# Substitutions in a minibinder against an actinomycete ABM domain-containing protein

Target, an ABM domain-containing protein from Actinomycetes: MSAEASKGEVVVVTRFKVDPANIEELKAKHDSLVSALRPVASGPREAELGRVDDQTWAVVWRWDTAEQLRTAQQNAQSIPEVAAAFALISDVSGEAVEVAQRV

Starting minibinder: SPSPFELFERLLEVVFPKDPEIRERFLAVFEELEERQSEEKLLRVIAQFLEGFAQNAEENGVDIDSEEFKAIRREVRERLRRARQ

This is the structural model for those sequences.
Amino acid sequence: MSAEASKGEVVVVTRFKVDPANIEELKAKHDSLVSALRPVASGPREAELGRVDDQTWAVVWRWDTAEQLRTAQQNAQSIPEVAAAFALISDVSGEAVEVAQRV
Amino acid sequence: SPSPFELFERLLEVVFPKDPEIRERFLAVFEELEERQSEEKLLRVIAQFLEGFAQNAEENGVDIDSEEFKAIRREVRERLRRARQ
């Protein structure tokens, strides 16, 4: 077990509001978005959708490298599934976290 | 005034002028959204699309200085301002 994470690994956490009635559709659109993105950007390696509270949810996307993340960001506007997911959410905020250690 | 669908269609011609297949895929998604989303949410989708291209204009090969891109951006911004009041 190495004490340090792979160089360049990034986790992106995105928080947003979503109408509770739309959660099942959001899950489906998130799945479709990740599936469409992987051929283009070789990631995310892992993608999780989780609940913070009744109306606040988050996605946690793990990227092996910052370069893969940049490729995804550069191509997002050419991926129709982005529009479909974005339509379901509001008050979107996010941050990229460079992984310094994994235990 | 143009519908959100007409604004989006015009925008797709600006950003994907040589790829009718990708434009059709985007329009199919937008038609589905029109059935279930408010005008404000549809405009928010277009606004996010516009801002994404503006932020990555060089990489995407989009002329954000074109009069058509700017006109669409202004129209969407104004309508969102009114819808949120």
């Amino acid at each position: 077990m190495s004490a340090e994470a792979s160089k360049g690994e990034v986790v992106v956490v995105t928080r947003f509001k979503v109408d509770p009635a739309n959660i099942e559709e959001l899950k489906a659109k998130h799945d479709s978005l990740v599936s469409a993105l992987r051929p283009v950007a070789s990631g995310p390696r892992e993608a999780e959708l989780g609940r913070v509270d009744d109306q606040t949810w988050a996605v946690v996307w793990r990227w092996d490298t910052a370069e893969q993340l940049r490729t995804a960001q550069q191509n997002a506007q050419s991926i129709p599934e982005v529009a479909a997911a974005f339509a379901l959410i509001s008050d979107v905020s996010g941050e990229a976290v460079e992984v310094a250690q994994r235990v | 005034s143009p519908s959100p669908f007409e604004l989006f269609e015009r925008l797709l011609e600006v950003v994907f002028p040589k790829d009718p297949e990708i434009r059709e895929r985007f329009l199919a998604v937008f038609e589905e959204l029109e059935e279930r989303q408010s005008e404000e949410k549809l405009l928010r989708v277009i606004a996010q699309f516009l801002e994404g291209f503006a932020q990555n204009a060089e990489e995407n090969g989009v002329d954000i200085d074109s009069e058509e891109f700017k006109a669409i951006r202004r129209e969407v911004r104004e309508r969102l301002r009114r819808a949120r009041q």

Binder helices 2 and 3 lay against a largely hydrophobic stretch of the target, from Ile79 to Ala87. Target Gln74, Gln77 and Ser78 formed a polar edge, and target Glu25 and Lys29 a charged one. Structures and outcomes alike were computed, not measured.

Each variant was compared with its parent, the best design up to that point. Residues below belong to the binder unless labelled as the target's.

## Variant 1

Combining p.Glu32Thr and p.Arg44His greatly reduced predicted binding. In the parent, Glu32 on helix 2 formed a salt bridge with target Lys29, while Arg44 on helix 3 grazed target Phe86. Threonine cannot keep that charge pair, which may have mattered, but the variant could not be placed reliably.

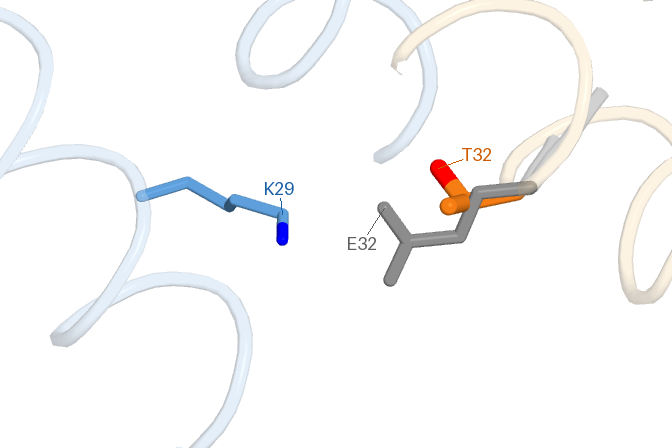
The p.Glu32Thr substitution beside target Lys29, with the old side chain gray, the new one orange and the target blue. In every panel, a dashed line is a polar contact in that particular model; the text goes by what most predictions agree on, which may be fewer bonds.

## Variant 2

With p.Arg25Ile, p.Arg36Lys and p.Asn60His, predicted binding was sharply reduced. Arg25 had rested on target Pro80, Arg36 had paired with target Glu25, and Asn60 had skimmed the polar edge. No dependable binding mode emerged, leaving the cause unresolved.

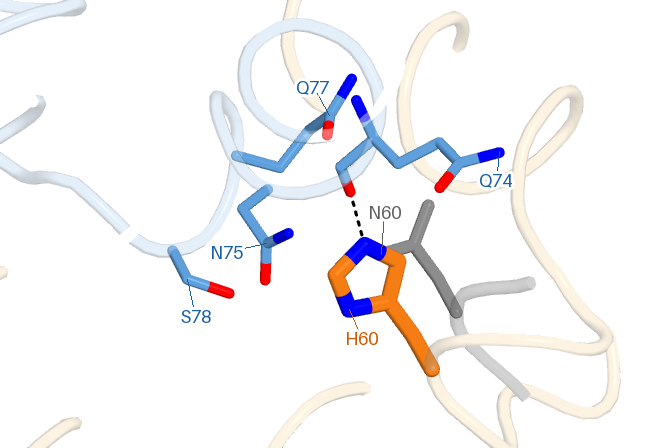
The p.Asn60His substitution near target Gln74, Asn75, Gln77 and Ser78.

## Variant 3

The helix 3 substitutions p.Gln48Phe and p.Phe49Gln greatly improved predicted binding and were carried forward. Gln48 had contacted target Phe86, whereas Phe48 covered both target Val82 and Phe86. Position 49 touched the target only lightly before and after. Nearby, Lys41 gained packing against target Ala87, and Val45 lost its contact with target Ala83. An aromatic ring plausibly suited the hydrophobic patch better than an amide, although neither substitution was tested alone.

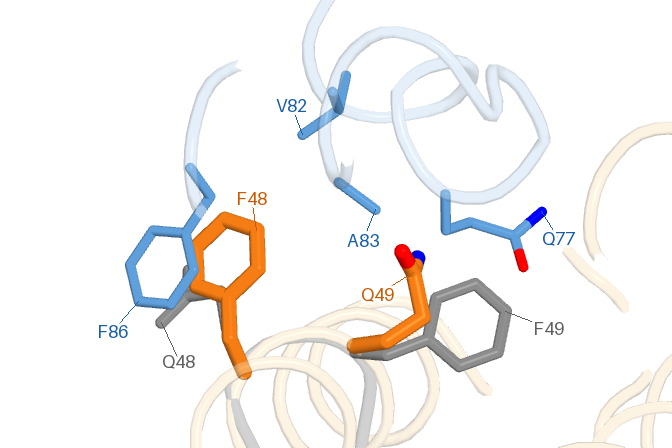
The p.Gln48Phe and p.Phe49Gln substitutions with target Gln77, Val82, Ala83 and Phe86.

## Variant 4

Together, p.Phe26Tyr, p.Arg36Lys and p.Gln37Leu strongly reduced predicted binding. On helix 2, Tyr26 gained a hydrogen bond to the backbone of target Gln77 but gave up phenylalanine's packing against target Ser78 and Ile79. Lys36 kept the salt bridge, and loop position 37 stayed peripheral. Lys41 lost its contacts with target Ala87 and the target Ile89 backbone. These losses may have outweighed the new bond.

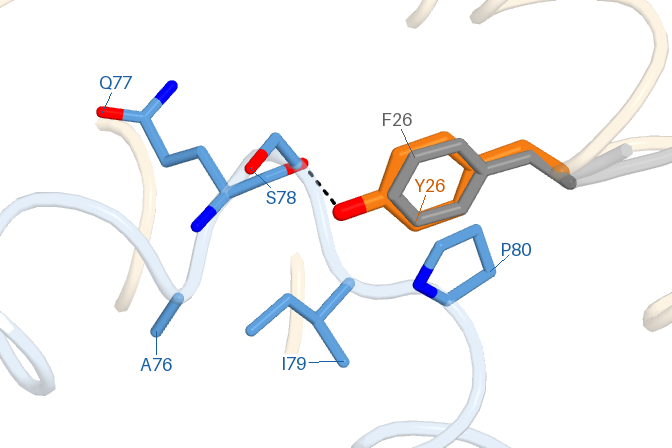
The p.Phe26Tyr substitution beside target Ala76 to Pro80.

## Variant 5

Introducing p.Val29Ala, p.Glu32Arg and p.Leu33Lys into helix 2 left predicted binding much reduced. The complex was uncertain, but the parent's contacts suggested reasons. Alanine offered less bulk against target Pro80 and Ala84, arginine could repel target Lys29, and lysine put a charge where leucine had covered target Ala87.

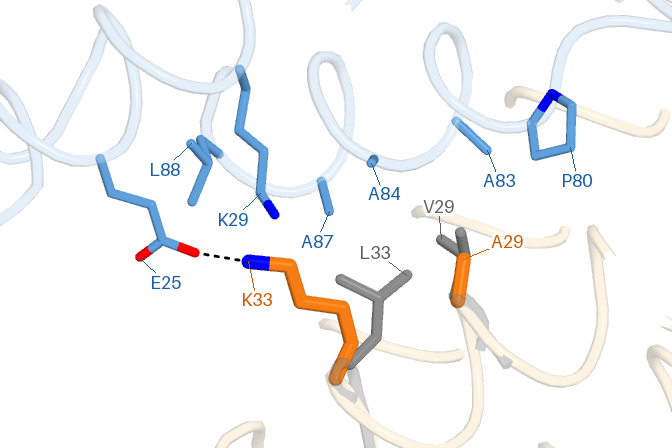
The p.Leu33Lys and p.Val29Ala substitutions with target residues including Pro80, Ala84 and Ala87.

## Variant 6

The combination of p.Arg25Thr, p.Val29Ile and p.Leu33Asp greatly reduced predicted binding. The original residues had lined target Pro80, Ala84 and Ala87, and the variant found no convincing placement. Burying a carboxylate against target Ala87 would probably be costly, though the other substitutions may have contributed.

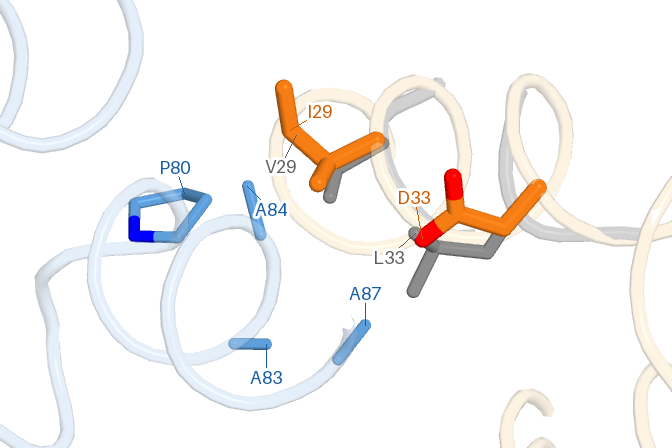
The p.Leu33Asp and p.Val29Ile substitutions, overlaid on the parent's pose, with target Pro80, Ala83, Ala84 and Ala87.

## Variant 7

For p.Arg25Leu, p.Glu32Ile and p.Arg44Ile, the result was a large reduction in predicted binding. Hydrophobic side chains replaced the arginine on target Pro80, the glutamate paired with target Lys29 and the arginine near target Phe86. Losing the salt bridge was again a possible cause, but the new geometry was too uncertain to interpret.

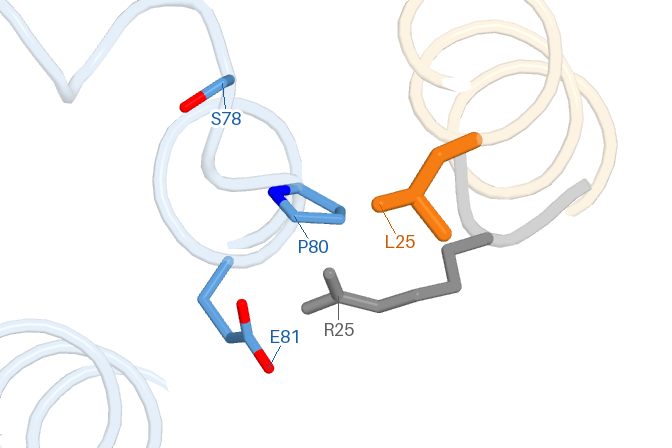
The p.Arg25Leu substitution near target Ser78, Pro80 and Glu81.

## Variant 8

In helix 2, p.Leu33Ile and p.Arg36Lys improved predicted binding, giving a new parent. Ile33 kept leucine's contact with target Ala87 and also reached target Ala83, while Lys36 preserved the salt bridge to target Glu25. The β-branched side chain may have fitted these small alanines better. Lys36 had also appeared in variants 2 and 4, suggesting that their losses arose from the accompanying substitutions.

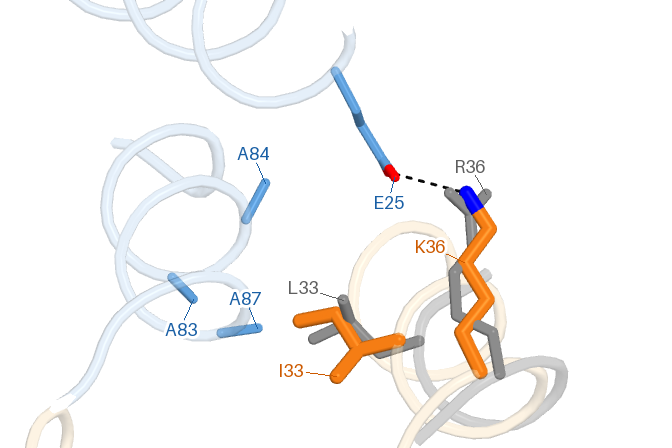
The p.Leu33Ile and p.Arg36Lys substitutions with target Glu25, Ala83, Ala84 and Ala87.

## Variant 9

When p.Phe26Trp, p.Glu32Phe and p.Phe48Leu were combined, predicted binding was sharply reduced. Trp26 retained the old contacts, and Phe32 traded its salt bridge for packing against target Glu25, Lys29, Ala84 and Leu88. Leu48, however, no longer held target Val82 or Phe86. The binder shifted, and Ile22, Val45 and Phe53 also lost contacts, which the gains apparently could not offset.

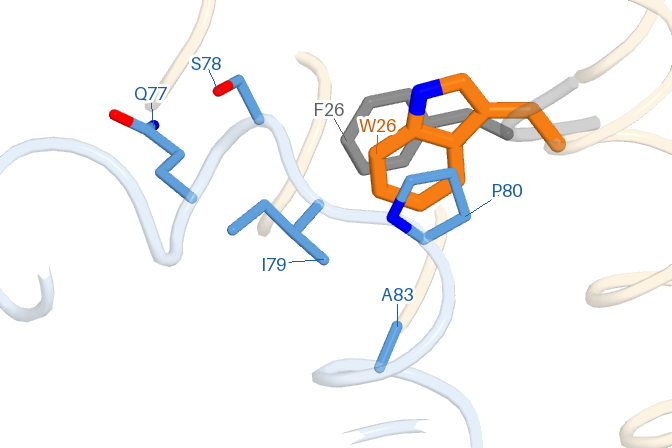
The p.Phe26Trp substitution beside target Gln77 to Pro80 and Ala83.

## Variant 10

The substitutions p.Val15Thr, p.Ile22Val and p.Glu59Asp reduced predicted binding. Position 15 on helix 1 stayed off the interface, and Asp59 turned a glancing contact with target Gln74 into a hydrogen bond. The shorter Val22 lost its contact with target Ser78, as did Asn60 with target Gln77, so looser packing along the polar edge may have been responsible.

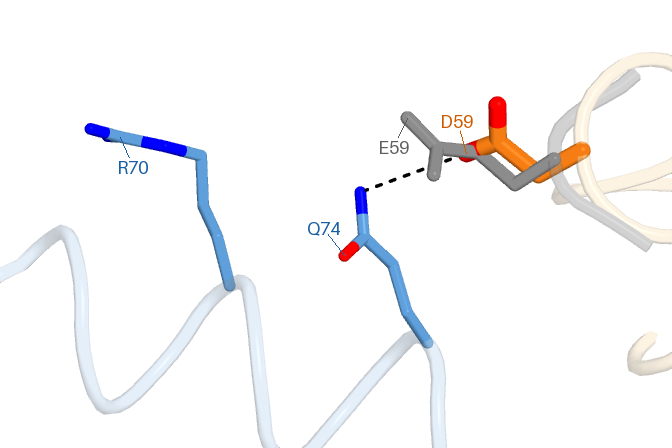
The p.Glu59Asp substitution near target Arg70 and Gln74.

## Variant 11

With p.Ile22Tyr, p.Val29Met and p.Phe48Tyr came a large reduction in predicted binding. Tyr22 exchanged packing against target Ser78 for a hydrogen bond to its backbone, Met29 additionally reached target Ala83, and Tyr48 still covered target Val82 and Phe86. Asn60 lost its packing against target Gln77. These modest differences did not explain so large an effect.

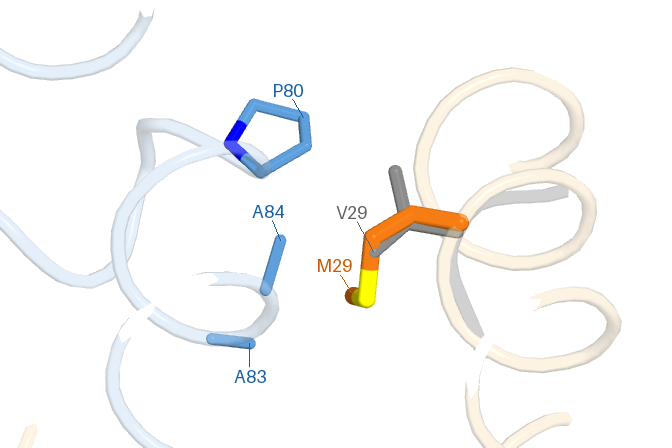
The p.Val29Met substitution with target Pro80, Ala83 and Ala84.

## Variant 12

A variant carrying p.Phe16His, p.Ile22Leu and p.Ser66Ala showed improved predicted binding and became the parent. Where loop residue Phe16 had only brushed the target, His16 met target Ser78 and hydrogen-bonded to the backbone of target Gln77. Position 22 switched from target Ser78 to target Pro80, and loop position 66 remained uninvolved. Elsewhere, Arg25 gained a salt bridge to target Glu81 and Glu59 settled against target Gln74, while Ile33 and Asn60 lost some packing. A smaller, polar ring may have suited the polar edge, but its effect was not isolated.

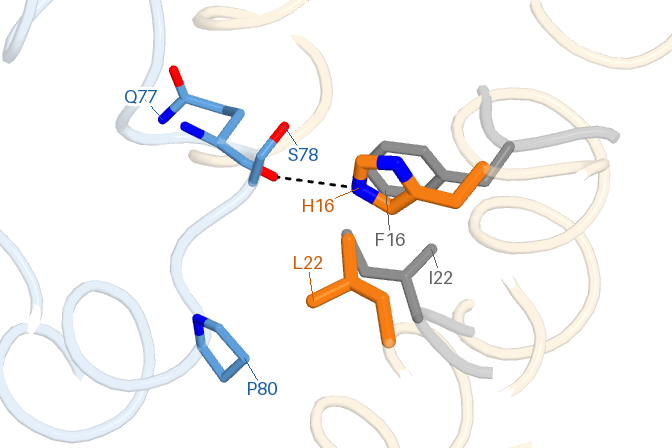
The p.Phe16His and p.Ile22Leu substitutions beside target Gln77, Ser78 and Pro80.

## Variant 13

After p.Phe30Met in helix 2 and p.Glu67Pro in helix 4, predicted binding was essentially unchanged, and the parent was retained. Neither position made a lasting contact with the target before or after, consistent with the neutral result.

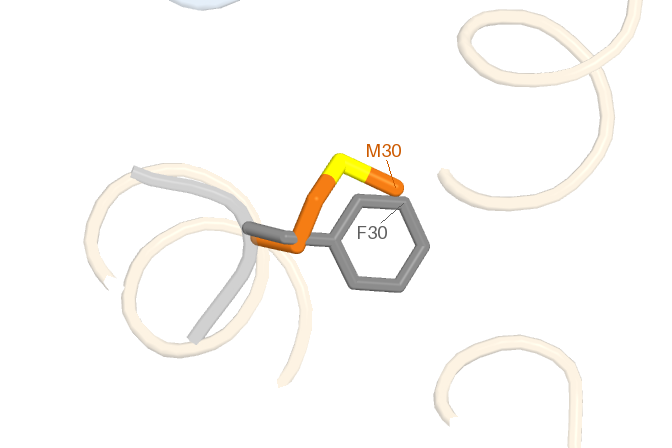
The p.Phe30Met substitution, with no target residue near enough to draw.

## Variant 14

On helix 3, p.Lys41Arg, p.Phe48Ala and p.Gln49His greatly reduced predicted binding. Arg41 reproduced lysine's contacts with target Ala87 and Ile89, and His49 gained packing against target Ala83. Ala48 still touched target Phe86 but fell short of target Val82, making removal of the ring the likeliest cause.

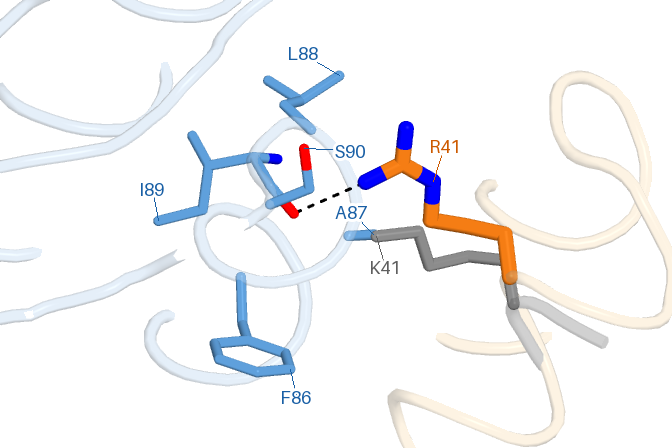
The p.Lys41Arg substitution beside target Phe86 to Ser90.

## Variant 15

With the helix 3 substitutions p.Arg44Glu, p.Phe53Tyr and p.Asn60Leu, predicted binding was improved, and all three entered the parent. Tyr53 kept the ring against target Gln77 and added a hydrogen bond to its backbone, while His16 lost its own bond there. Leu60 gave up asparagine's bond to the target Gln74 backbone for light contacts, and position 44 remained marginal despite the charge reversal. The tyrosine hydroxyl may have helped, although the contacts showed no clear net gain.

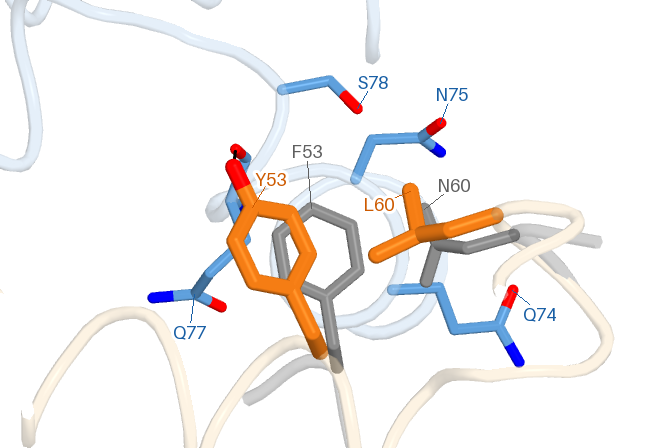
The p.Asn60Leu and p.Phe53Tyr substitutions with target Gln74, Asn75, Gln77 and Ser78.

## Variant 16

Adding p.Arg25Lys, p.Lys41Phe and p.Gly52Ala strongly reduced predicted binding. In the parent, Arg25 engaged target Pro80 and Glu81, Lys41 bonded to the target Ile89 backbone, and Gly52 lay near target Gln77. A phenylalanine side chain cannot donate that bond, and alanine might crowd the interface, but no reliable complex was available to check either idea.

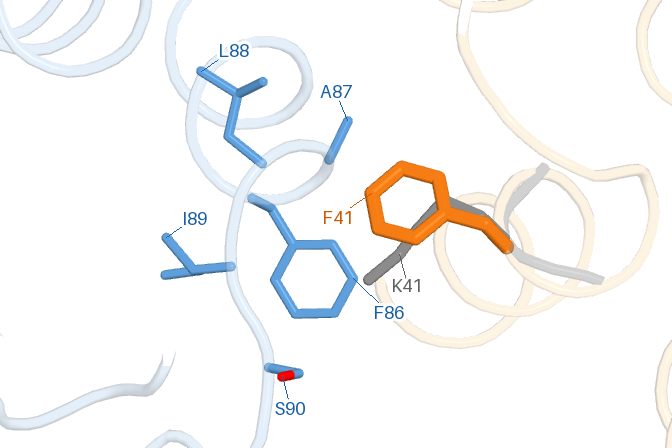
The p.Lys41Phe substitution, overlaid on the parent's pose, beside target Phe86 to Ser90.

## Variant 17

In the variant with p.Val45Met, p.Phe48Asp and p.Gln49Glu, predicted binding was greatly reduced. Met45 stayed on target Ala87, but Asp48 lost contact with target Val82 and Phe86, and Glu49 lacked glutamine's bond to the target Gln77 backbone. Lys41 also lost its contacts. Carboxylates probably suited neither the hydrophobic patch nor a role as hydrogen-bond donor.

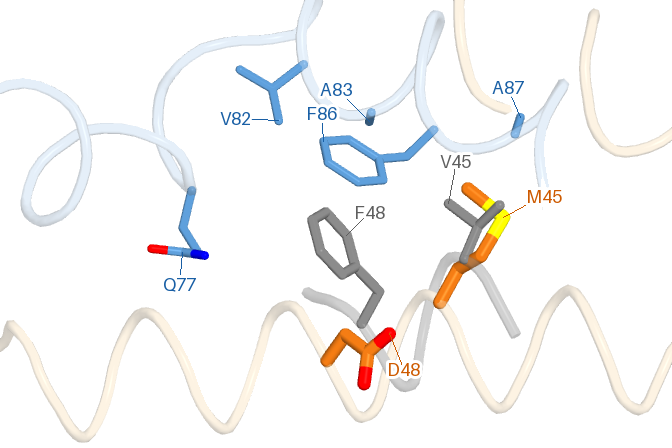
The p.Val45Met and p.Phe48Asp substitutions with target Gln77, Val82, Ala83, Phe86 and Ala87.

## Variant 18

Pairing p.Val45Met with p.Glu59Asn reduced predicted binding. Met45 contacted target Ala83 and Phe86 instead of target Ala87, and Asn59 replaced packing against target Gln74 with a bond to its backbone. The contacts did not reveal which exchange was unfavorable.

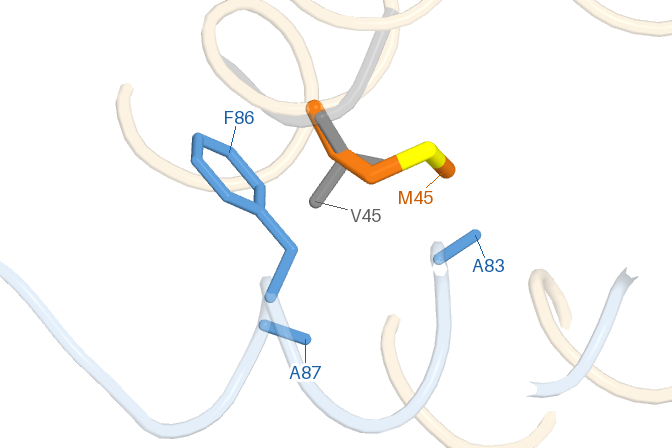
The p.Val45Met substitution near target Ala83, Phe86 and Ala87.

## Final design and target preferences

Variant 15 was the best overall. It accumulated the substitutions of variants 3, 8, 12 and 15, and its predicted binding was greatly improved over the start.

Final sequence: SPSPFELFERLLEVVHPKDPELRERFLAVFEEIEEKQSEEKLLEVIAFQLEGYAQNAEELGVDIDAEEFKAIRREVRERLRRARQ

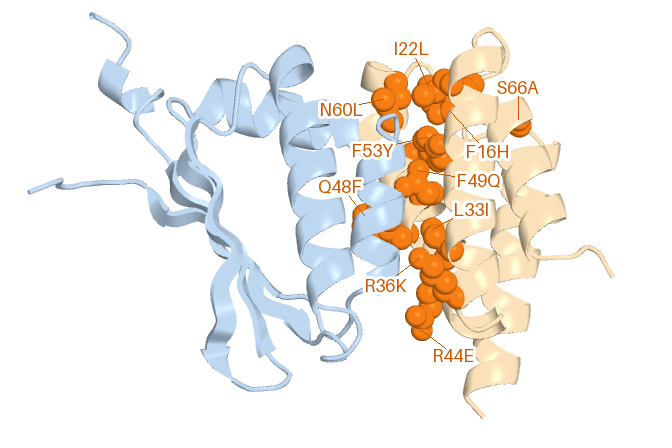
The final complex, with the target pale blue, the binder pale orange and side chains that differ from the start as orange spheres.

The predictions favored a hydrophobic center: Phe48 over target Val82 and Phe86, Phe26 across target Ser78 to Pro80, and aliphatic Leu22, Val29, Ile33 and Val45 along target Pro80, Ala84 and Ala87. Around it, they favored hydrogen-bond donors facing the target backbone, with Gln49 and Tyr53 at target Gln77 and Lys41 at target Ile89, alongside His16 on target Ser78. Complementary charges completed the rim, where Arg25, Glu32 and Lys36 paired with target Glu81, Lys29 and Glu25, respectively.

Because substitutions came in groups, preferences at single positions remained inferences. Within that limit, the predictions argued against replacing Phe48, enlarging Phe26, placing a charge at position 33 or removing the acid at position 32. They also gave no reason to count on a new hydrogen bond to repay lost packing.